# Editing an antibody Fv against ribosomal protein uL13

The target was large ribosomal subunit protein uL13 from the Patescibacteria group.

Target sequence: MIKRKKITIDASGQVVGRLASKVAMILMGKNRPDYRPHIDTGDKVEILNIKDIRFTGKKMETKEYRHHSMHPGGLKIKVAKDIMKINPEEILLHAVARMIPKNNTRPRRLLRISFKK

Starting Fv, numbered sequentially along each chain: VH: QVQLVQSGAEVKETGESLNISCKVSGNSSSPIVVSWVRQMPGNGLEWMGRILIFDSETNYRPSFQGHVTISADKSTSTAYLQWRSLKASDTAMYYCAREENEDDEETGQTYIALIWGQGTMVTVSS VL: EIVMTQSPLTLPVTPGAPASISCRSSQSLVEFTVDVDLDWYLQKPGQSPQLLIYLVSNRDSGVPDRFSGSGSGTDFTLKISRVEAEDVGVYYCMQSLDDIDFGQGTRLEIK

Computed backbone of the complex, before any changes:
């Protein structure tokens, strides 16, 4: 029986896009010999030190994150530096989410990300 | 400890709209995925669908697609189950459940467990 | 959608006697993976369901060792070696490979 493993990654000093690509590959199970496109064989990923994740260039001050809410006004826009102050986990989650195919397995794959101090 | 608190019981008439809620609170470092489960009087559990609160991506059981709307408010960590026009057959207990990724520390296995809300009884009279 | 079929649907048991509940899936739960997401839940009267067994055979924390799970492929079994009064309720098997599917439930009763 092939069981899901937990892979721990230290985010300290890692650039958002590179880390997200590594996490997405693990979540999709593409590094596993039993990989199948229609089967969720991806591993669990535990992220350490998310607050120390890095952006390249000026992205900390300029990168925007858009989100729709149920409230009037709907669309929310936040800059990366503001998100980093309150919920840095969202930065990595947002990057990984864009790299996972949008099918019925996506919520379950993203569920396997956890963050530890 | 993760907690799910659902809105209170509802007594409605056919044709009315309804929105019931499920607020997720407590310490968890994983994304929030909430499922809705129906239990009609005297019957078993039926999974209705799920939502990833982070971006509101939903999956529905086909038999519920178009009959209910599952939505979420990320800012309050709240999932919703909504009807535009209730039917008498919608009378049921409705549970929300968080899909939680757990570790068995003795074996090293990871697994998905459901953490359940207390239920919301919905009664629809004709 | 995977249809999960439980038997029996009602199970009257003398206190102290063993009980056995069967769950059959309409499709193999192991065809392309060995990680079998087949779980057992107990719903006691007036309560939300609670986890008993995960991944076919692993007891959740605090579940007495008189509960055991087994099976593979399409056939799964929950056994209670000695039924106690506190075991009364409805037992559900559940698969969660992708969507979630519950069995119909087995009502365990003390006779």
């Amino acid at each position: 029986m092939i069981k899901r493993k937990k892979i721990t990654i230290d985010a300290s000093g890692q650039v958002v896009g590179r880390l997200a690509s590594k996490v997405a590959m693990i979540l999709m199970g593409k590094n596993r010999p039993d990989y199948r496109p229609h089967i969720d064989t991806g591993d669990k990923v535990e992220i350490l030190n998310i607050k120390d994740i890095r952006f390249t260039g000026k992205k900390m001050e300029t990168k925007e994150y858009r989100h729709h809410s149920m409230h009037p006004g709907g669309l929310k826009i936040k800059v990366a530096k503001d998100i980093m102050k309150i919920n840095p986990e969202e930065i990595l989650l947002h990057a990984v989410a864009r790299m996972i195919p949008k099918n019925n397995t996506r919520p379950r794959r993203l569920l396997r990300i956890s963050f530890k101090k | 400890q993760v907690q799910l608190v659902q809105s209170g019981a509802e007594v409605k008439e056919t044709g009315e709209s309804l929105n019931i809620s499920c607020k997720v609170s407590g310490n968890s470092s994983s994304p929030i995925v909430v499922s809705w489960v129906r239990q009609m009087p005297g019957n078993g559990l039926e999974w209705m669908g799920r939502i990833l609160i982070f971006d509101s991506e939903t999956n529905y059981r086909p038999s519920f697609q178009g009959h209910v709307t599952i939505s979420a408010d990320k800012s309050t960590s709240t999932a919703y189950l909504q009807w535009r026009s209730l039917k008498a057959s919608d009378t049921a207990m409705y549970y929300c459940a968080r899909e939680e990724n757990e570790d068995d520390e003795e074996t090293g296995q990871t697994y998905i467990a459901l953490i359940w809300g207390q239920g919301t009884m919905v009664t629809v009279s004709s | 959608e995977i249809v999960m079929t439980q038997s029996p649907l009602t199970l009257p048991v003398t206190p102290g006697a063993p009980a056995s509940i069967s769950c059959r899936s309409s499709q193999s739960l192991v065809e392309f993976t060995v990680d079998v997401d087949l779980d057992w839940y107990l719903q006691k009267p007036g309560q939300s369901p609670q986890l008993l067994i995960y991944l076919v055979s692993n007891r959740d924390s605090g579940v007495p060792d008189r509960f055991s799970g087994s099976g593979s492929g399409t056939d799964f079994t929950l056994k209670i070696s000695r039924v106690e009064a506190e075991d009364v309720g409805v037992y559900y098997c559940m698969q969660s490979l992708d969507d979630i599917d519950f069995g119909q439930g087995t009502r365990l009763e003390i006779k």

All complexes described here were modeled, and the binding outcomes drawn from them are predictions, not measurements.

Mutant 1. Light-chain p.Leu97Ser, in CDR-L3, outperformed the starting design in silico and became the template. Both leucine and serine only grazed target Arg108, so the direct contacts did not explain the gain. Neighboring light-chain Asp98 acquired a hydrogen bond to target Asn104, while CDR-H2 lost some packing around target Pro107 and Arg108.

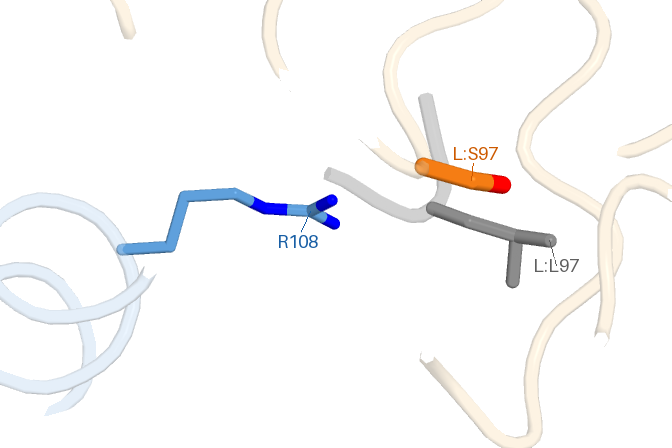
Light-chain p.Leu97Ser beside target Arg108, with the old side chain gray, the new one orange and target residues blue. Only one of the repeated predictions is pictured each time, with dashes for its possible hydrogen bonds; the discussion ignores those that don't recur across predictions.

Mutant 2. Heavy-chain p.Asn101Val, in CDR-H3, left predicted binding about the same and was not kept. Asparagine had rested against target Lys44, whereas the nonpolar valine met target Leu111. One contact apparently substituted for the other.

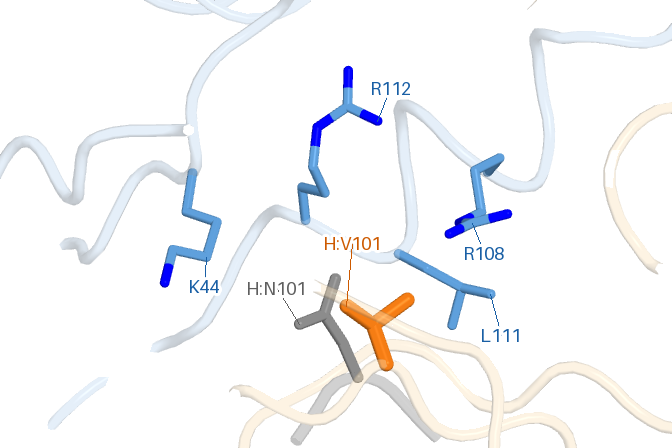
Heavy-chain p.Asn101Val with target Lys44, Arg108, Leu111 and Arg112.

Mutant 3. With light-chain p.Phe32Glu, in CDR-L1, the design matched the template in silico and did not replace it. Phenylalanine had shared a backbone hydrogen bond with target Asp40, while glutamate merely brushed target Met1. Neither the ring nor that bond seemed essential.

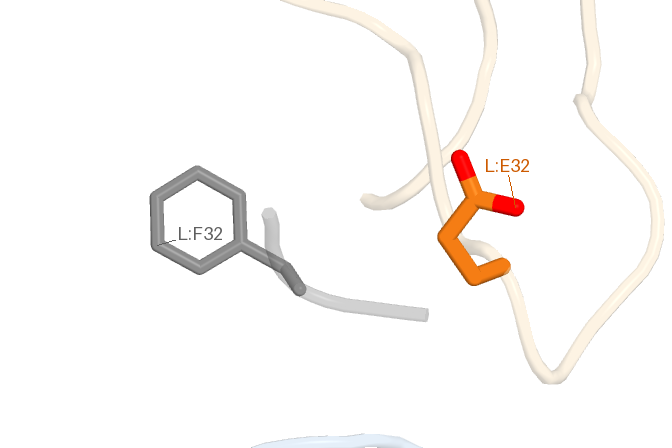
Light-chain p.Phe32Glu, with the old binder laid onto the new pose and no target residue near enough to draw.

Mutant 4. Heavy-chain p.Asp55Tyr, in CDR-H2, made no clear difference to predicted binding and was set aside. Aspartate's salt bridge with target Arg106 gave way to a ring lying against the target's helical Leu93, Ala97 and Leu110. This nonpolar contact may have offset the lost charge pair, or that pair may have contributed little.

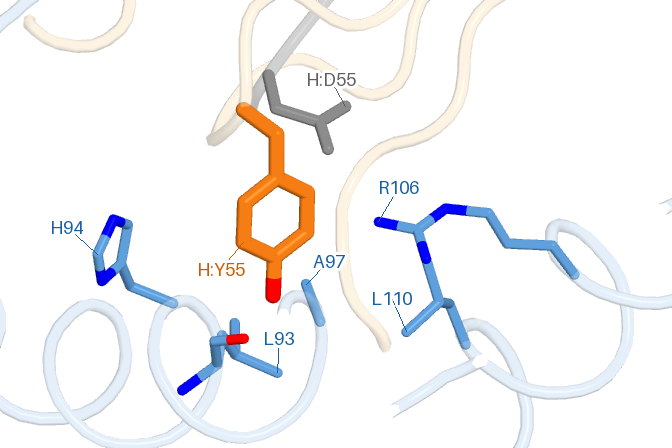
Heavy-chain p.Asp55Tyr with target Leu93, His94, Ala97, Arg106 and Leu110.

Mutant 5. Light-chain p.Asp37Tyr, in CDR-L1, performed on a par with the template in silico and was dropped. Aspartate had made no stable contact, and tyrosine only skimmed target Arg4. The added bulk evidently found little to hold.

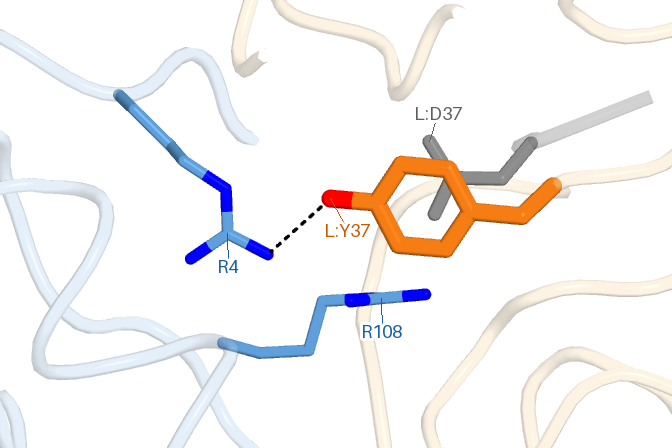
Light-chain p.Asp37Tyr with target Arg4 and Arg108.

Mutant 6. Light-chain p.Val34Pro, also in CDR-L1, was predicted to strengthen binding and gave the new template. Valine had leaned on target Arg4 and Thr41. Proline instead nestled against target Ile2 and Ile39 and formed a backbone hydrogen bond with target Met1. Its rigid, nonpolar ring plausibly suited the isoleucines and steadied the loop beside the target's N-terminus. Farther away, heavy-chain Glu57 switched its salt bridge from target Arg106 to Lys102.

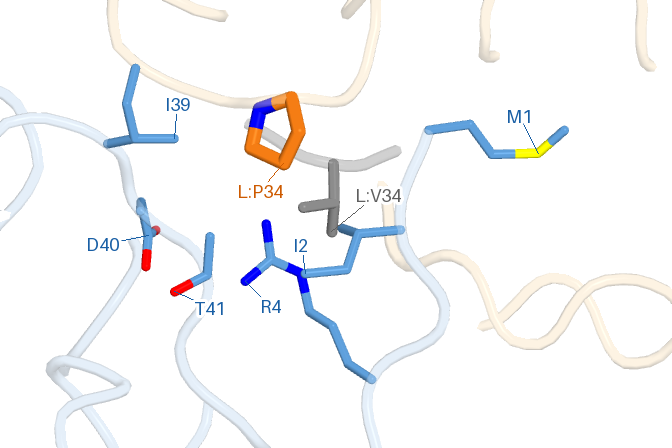
Light-chain p.Val34Pro with target Met1, Ile2, Arg4, Ile39, Asp40 and Thr41.

Mutant 7. Predicted binding held steady with heavy-chain p.Ser29Leu, in CDR-H1, and the template stayed. Serine and leucine made the same backbone hydrogen bond to Phe115, on a target strand. Because the main chain supplied this bond, the side chain probably mattered little.

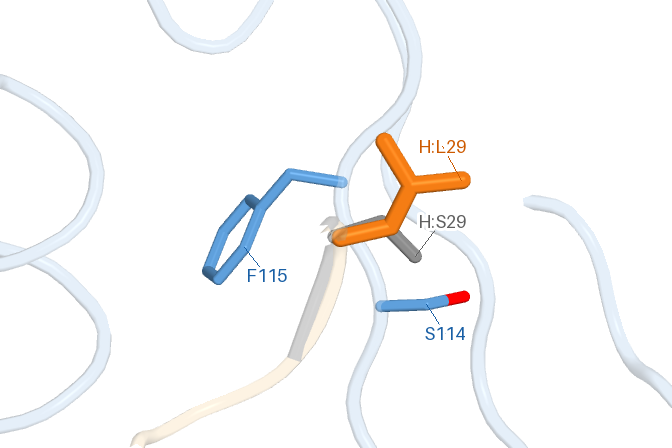
Heavy-chain p.Ser29Leu with target Ser114 and Phe115.

Mutant 8. Heavy-chain p.Phe54His, in CDR-H2, was predicted to weaken binding sharply and was rejected. Phenylalanine had covered target Leu93, His94, Ala97 and Leu110, a largely nonpolar helical patch. The mutant could not be placed reliably on the target, so its contacts were unknown. A smaller, more polar ring was probably a poor match for that surface.

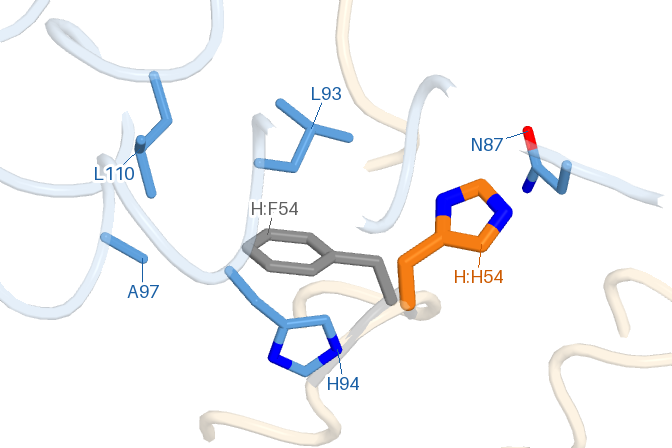
Heavy-chain p.Phe54His laid onto the earlier design's pose, with target Asn87, Leu93, His94, Ala97 and Leu110.

Mutant 9. Heavy-chain p.Thr110Asn, in CDR-H3, underperformed in silico and was discarded. Threonine had hydrogen-bonded to target Arg4 and fitted against both Arg4 and Lys44. Asparagine retained only the packing against Arg4. Backbone bonds from heavy-chain Gly108 to target Arg4 and from light-chain Pro34 to target Met1 also disappeared, suggesting that the compact, branched threonine helped align both loops with the target's N-terminus.

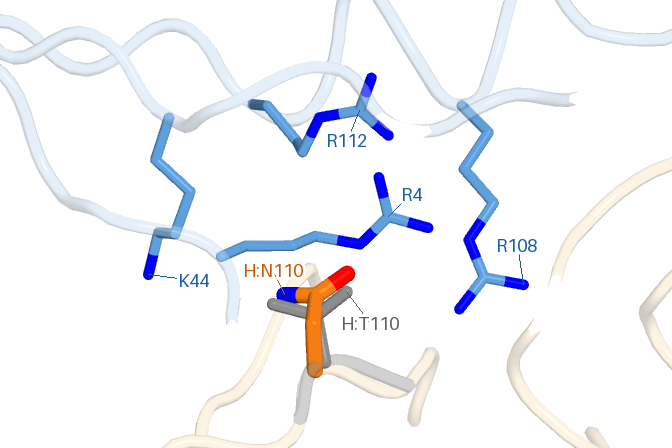
Heavy-chain p.Thr110Asn with target Arg4, Lys44, Arg108 and Arg112.

Mutant 10. Heavy-chain p.Val33Phe/p.Asp103Gln/p.Thr107Glu, spanning CDR-H1 and CDR-H3, fell far below the template in silico and was not adopted. In the template, Val33 sat against target Leu111, Asp103 formed a salt bridge with target Lys44, and Thr107 grazed target Lys3. No dependable complex emerged for the mutant. Crowding by phenylalanine was one possible cause, but no single edit could be blamed.

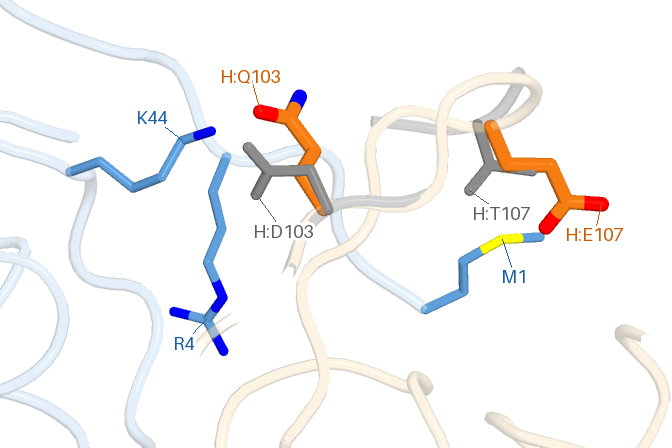
Heavy-chain p.Asp103Gln/p.Thr107Glu laid onto the earlier design's pose, with target Met1, Arg4 and Lys44.

Mutant 11. Heavy-chain p.Asp55Asn/p.Asp104Asn with light-chain p.Asp98Gly was predicted to strengthen binding, and all three edits entered the template. In CDR-H2, Asn55 gave up the salt bridge to target Arg106, only brushing it, His94 and Ala97, while heavy-chain Glu57 paired with Arg106 again. Heavy-chain position 104, in CDR-H3, had no stable contact before or after. In CDR-L3, Gly98 lost aspartate's hydrogen bond and packing with target Asn104. These losses did not explain the gain, nor could it be assigned to one edit.

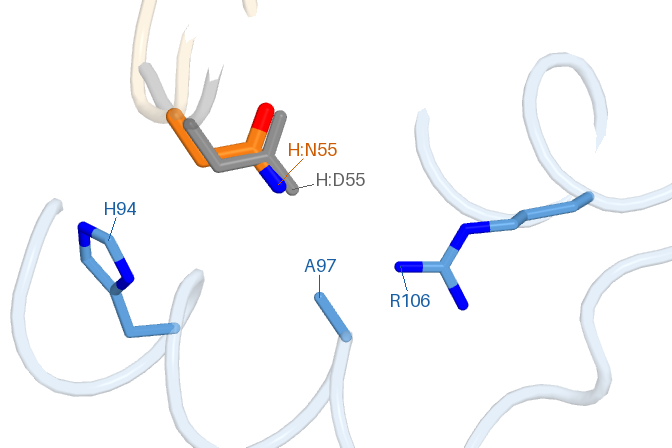
Heavy-chain p.Asp55Asn with target His94, Ala97 and Arg106.

Mutant 12. Heavy-chain p.Asp103Tyr, in CDR-H3, came out level with the template in silico and was not retained. The salt bridge to target Lys44 was lost, but tyrosine lay along target Arg4, Lys5, Lys6 and Lys44 and hydrogen-bonded to the backbone of Arg4 and Lys6. Meanwhile, light-chain Pro34 and Asp35 lost their bonds to the backbone of target Met1 and Ile2, which may have canceled any benefit.

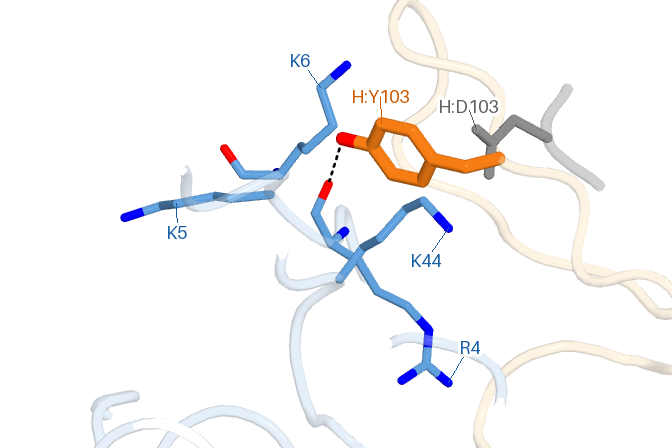
Heavy-chain p.Asp103Tyr with target Arg4, Lys5, Lys6 and Lys44.

Mutant 13. Light-chain p.Glu31Met, in CDR-L1, had no evident effect on predicted binding, so the template stood. Both residues made only glancing contact with target His38 and Ile39. The position seemed too peripheral for its charge to matter.

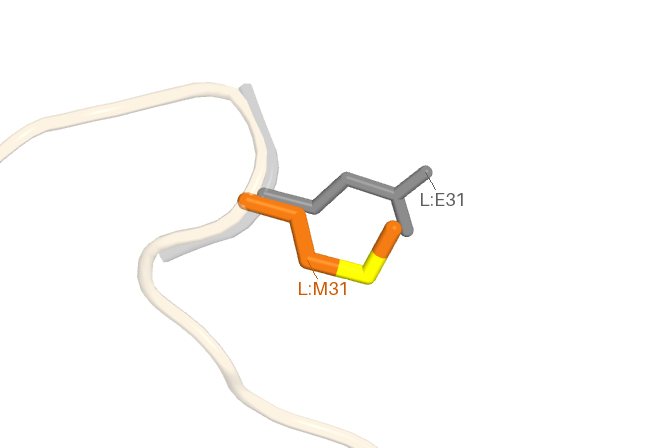
Light-chain p.Glu31Met, with no target residue near enough to draw.

Mutant 14. Heavy-chain p.Glu99Gly with light-chain p.Pro34Arg/p.Asp35Ala underperformed by a wide margin in silico and was abandoned. Heavy-chain position 99, in CDR-H3, skimmed target Leu111 either way. In CDR-L1, Arg34 still reached target Ile39 but lost proline's backbone bond to Met1 and contact with Ile2. Ala35 lacked aspartate's contact with target Met1 and hydrogen bond to the Ile2 backbone. Releasing the target's N-terminus was a plausible cause, although the edits were not tested separately.

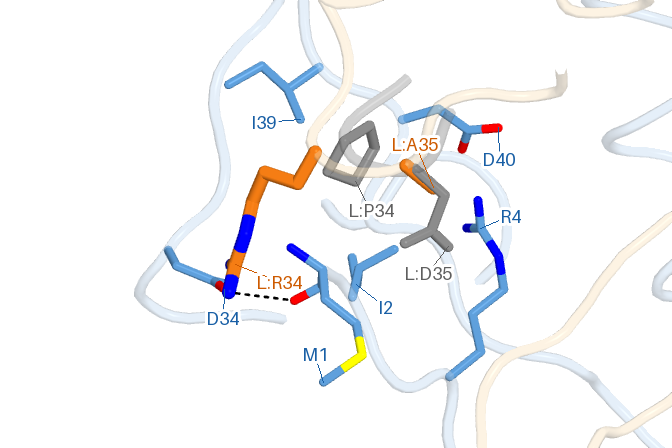
Light-chain p.Pro34Arg/p.Asp35Ala with target Met1, Ile2, Arg4, Asp34, Ile39 and Asp40.

Mutant 15. Heavy-chain p.Ser30Gln/p.Gln109Leu with light-chain p.Val30Leu left predicted binding essentially unchanged and was not carried forward. In CDR-H1, Gln30 stayed at the fringe of target Leu111 and Ile113, much like serine. In CDR-H3, Leu109 rested on target Met1 as glutamine had, and in CDR-L1, Leu30 grazed target Ile39 as valine had. Similar contacts fitted the similar outcome.

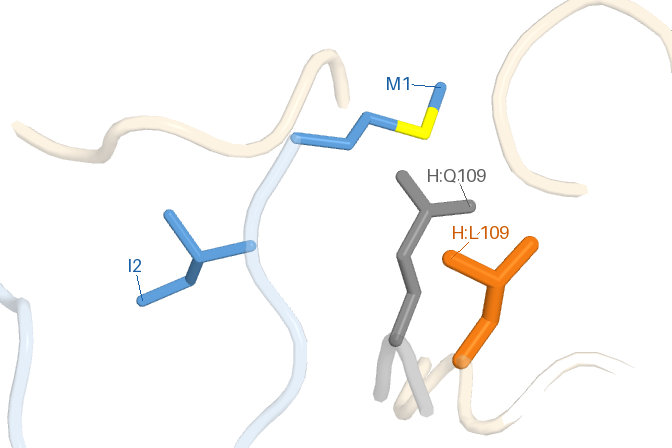
Heavy-chain p.Gln109Leu with target Met1 and Ile2.

The best design was mutant 11, which far outperformed the starting Fv in silico and had a confidently modeled interface. It carried heavy-chain p.Asp55Asn/p.Asp104Asn and light-chain p.Val34Pro/p.Leu97Ser/p.Asp98Gly.

Final Fv: VH: QVQLVQSGAEVKETGESLNISCKVSGNSSSPIVVSWVRQMPGNGLEWMGRILIFNSETNYRPSFQGHVTISADKSTSTAYLQWRSLKASDTAMYYCAREENEDNEETGQTYIALIWGQGTMVTVSS VL: EIVMTQSPLTLPVTPGAPASISCRSSQSLVEFTPDVDLDWYLQKPGQSPQLLIYLVSNRDSGVPDRFSGSGSGTDFTLKISRVEAEDVGVYYCMQSSGDIDFGQGTRLEIK

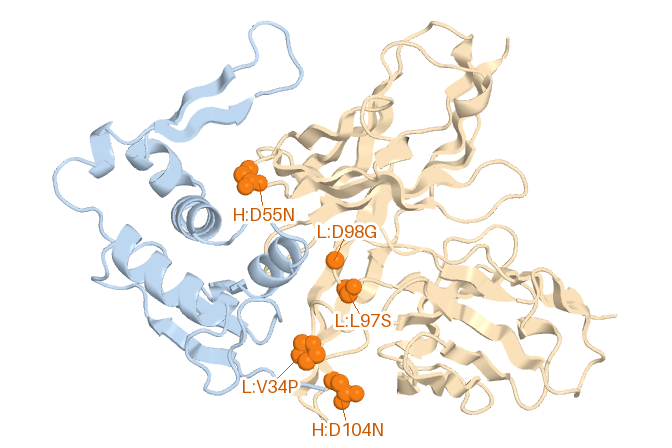
The whole final complex, with the target pale blue, the binder pale orange and side chains that differ from the start as orange spheres.

Overall, the predictions favored a hold on two regions of the target. On its helical face, they favored a nonpolar aromatic ring at heavy-chain position 54, covering target Leu93, His94 and Ala97. At its N-terminus, they favored light-chain Pro34 against target Ile2 and Ile39, and heavy-chain Thr110 bonded to target Arg4 and resting against Lys44. Backbone-directed bonds from light-chain Pro34 and Asp35 and heavy-chain Gly108 accompanied that arrangement.

Supporting contacts in the final model included the backbone bond from heavy-chain position 29 to target Phe115, which accepted serine or leucine, and heavy-chain Val33 against target Leu111. Heavy-chain Glu57 and Asp103 paired with target Arg106 and Lys44. Despite these basic partners, not every acid was needed: heavy-chain positions 55 and 103 tolerated tyrosine, and the best design had shed three aspartates. Serine was preferred to leucine at light-chain position 97, for reasons the contacts left unclear.

The predictions argued against histidine at heavy-chain position 54, asparagine at heavy-chain position 110, and the combinations in mutants 10 and 14. Extra bulk or hydrophobicity at the edge of the interface brought no predicted gain.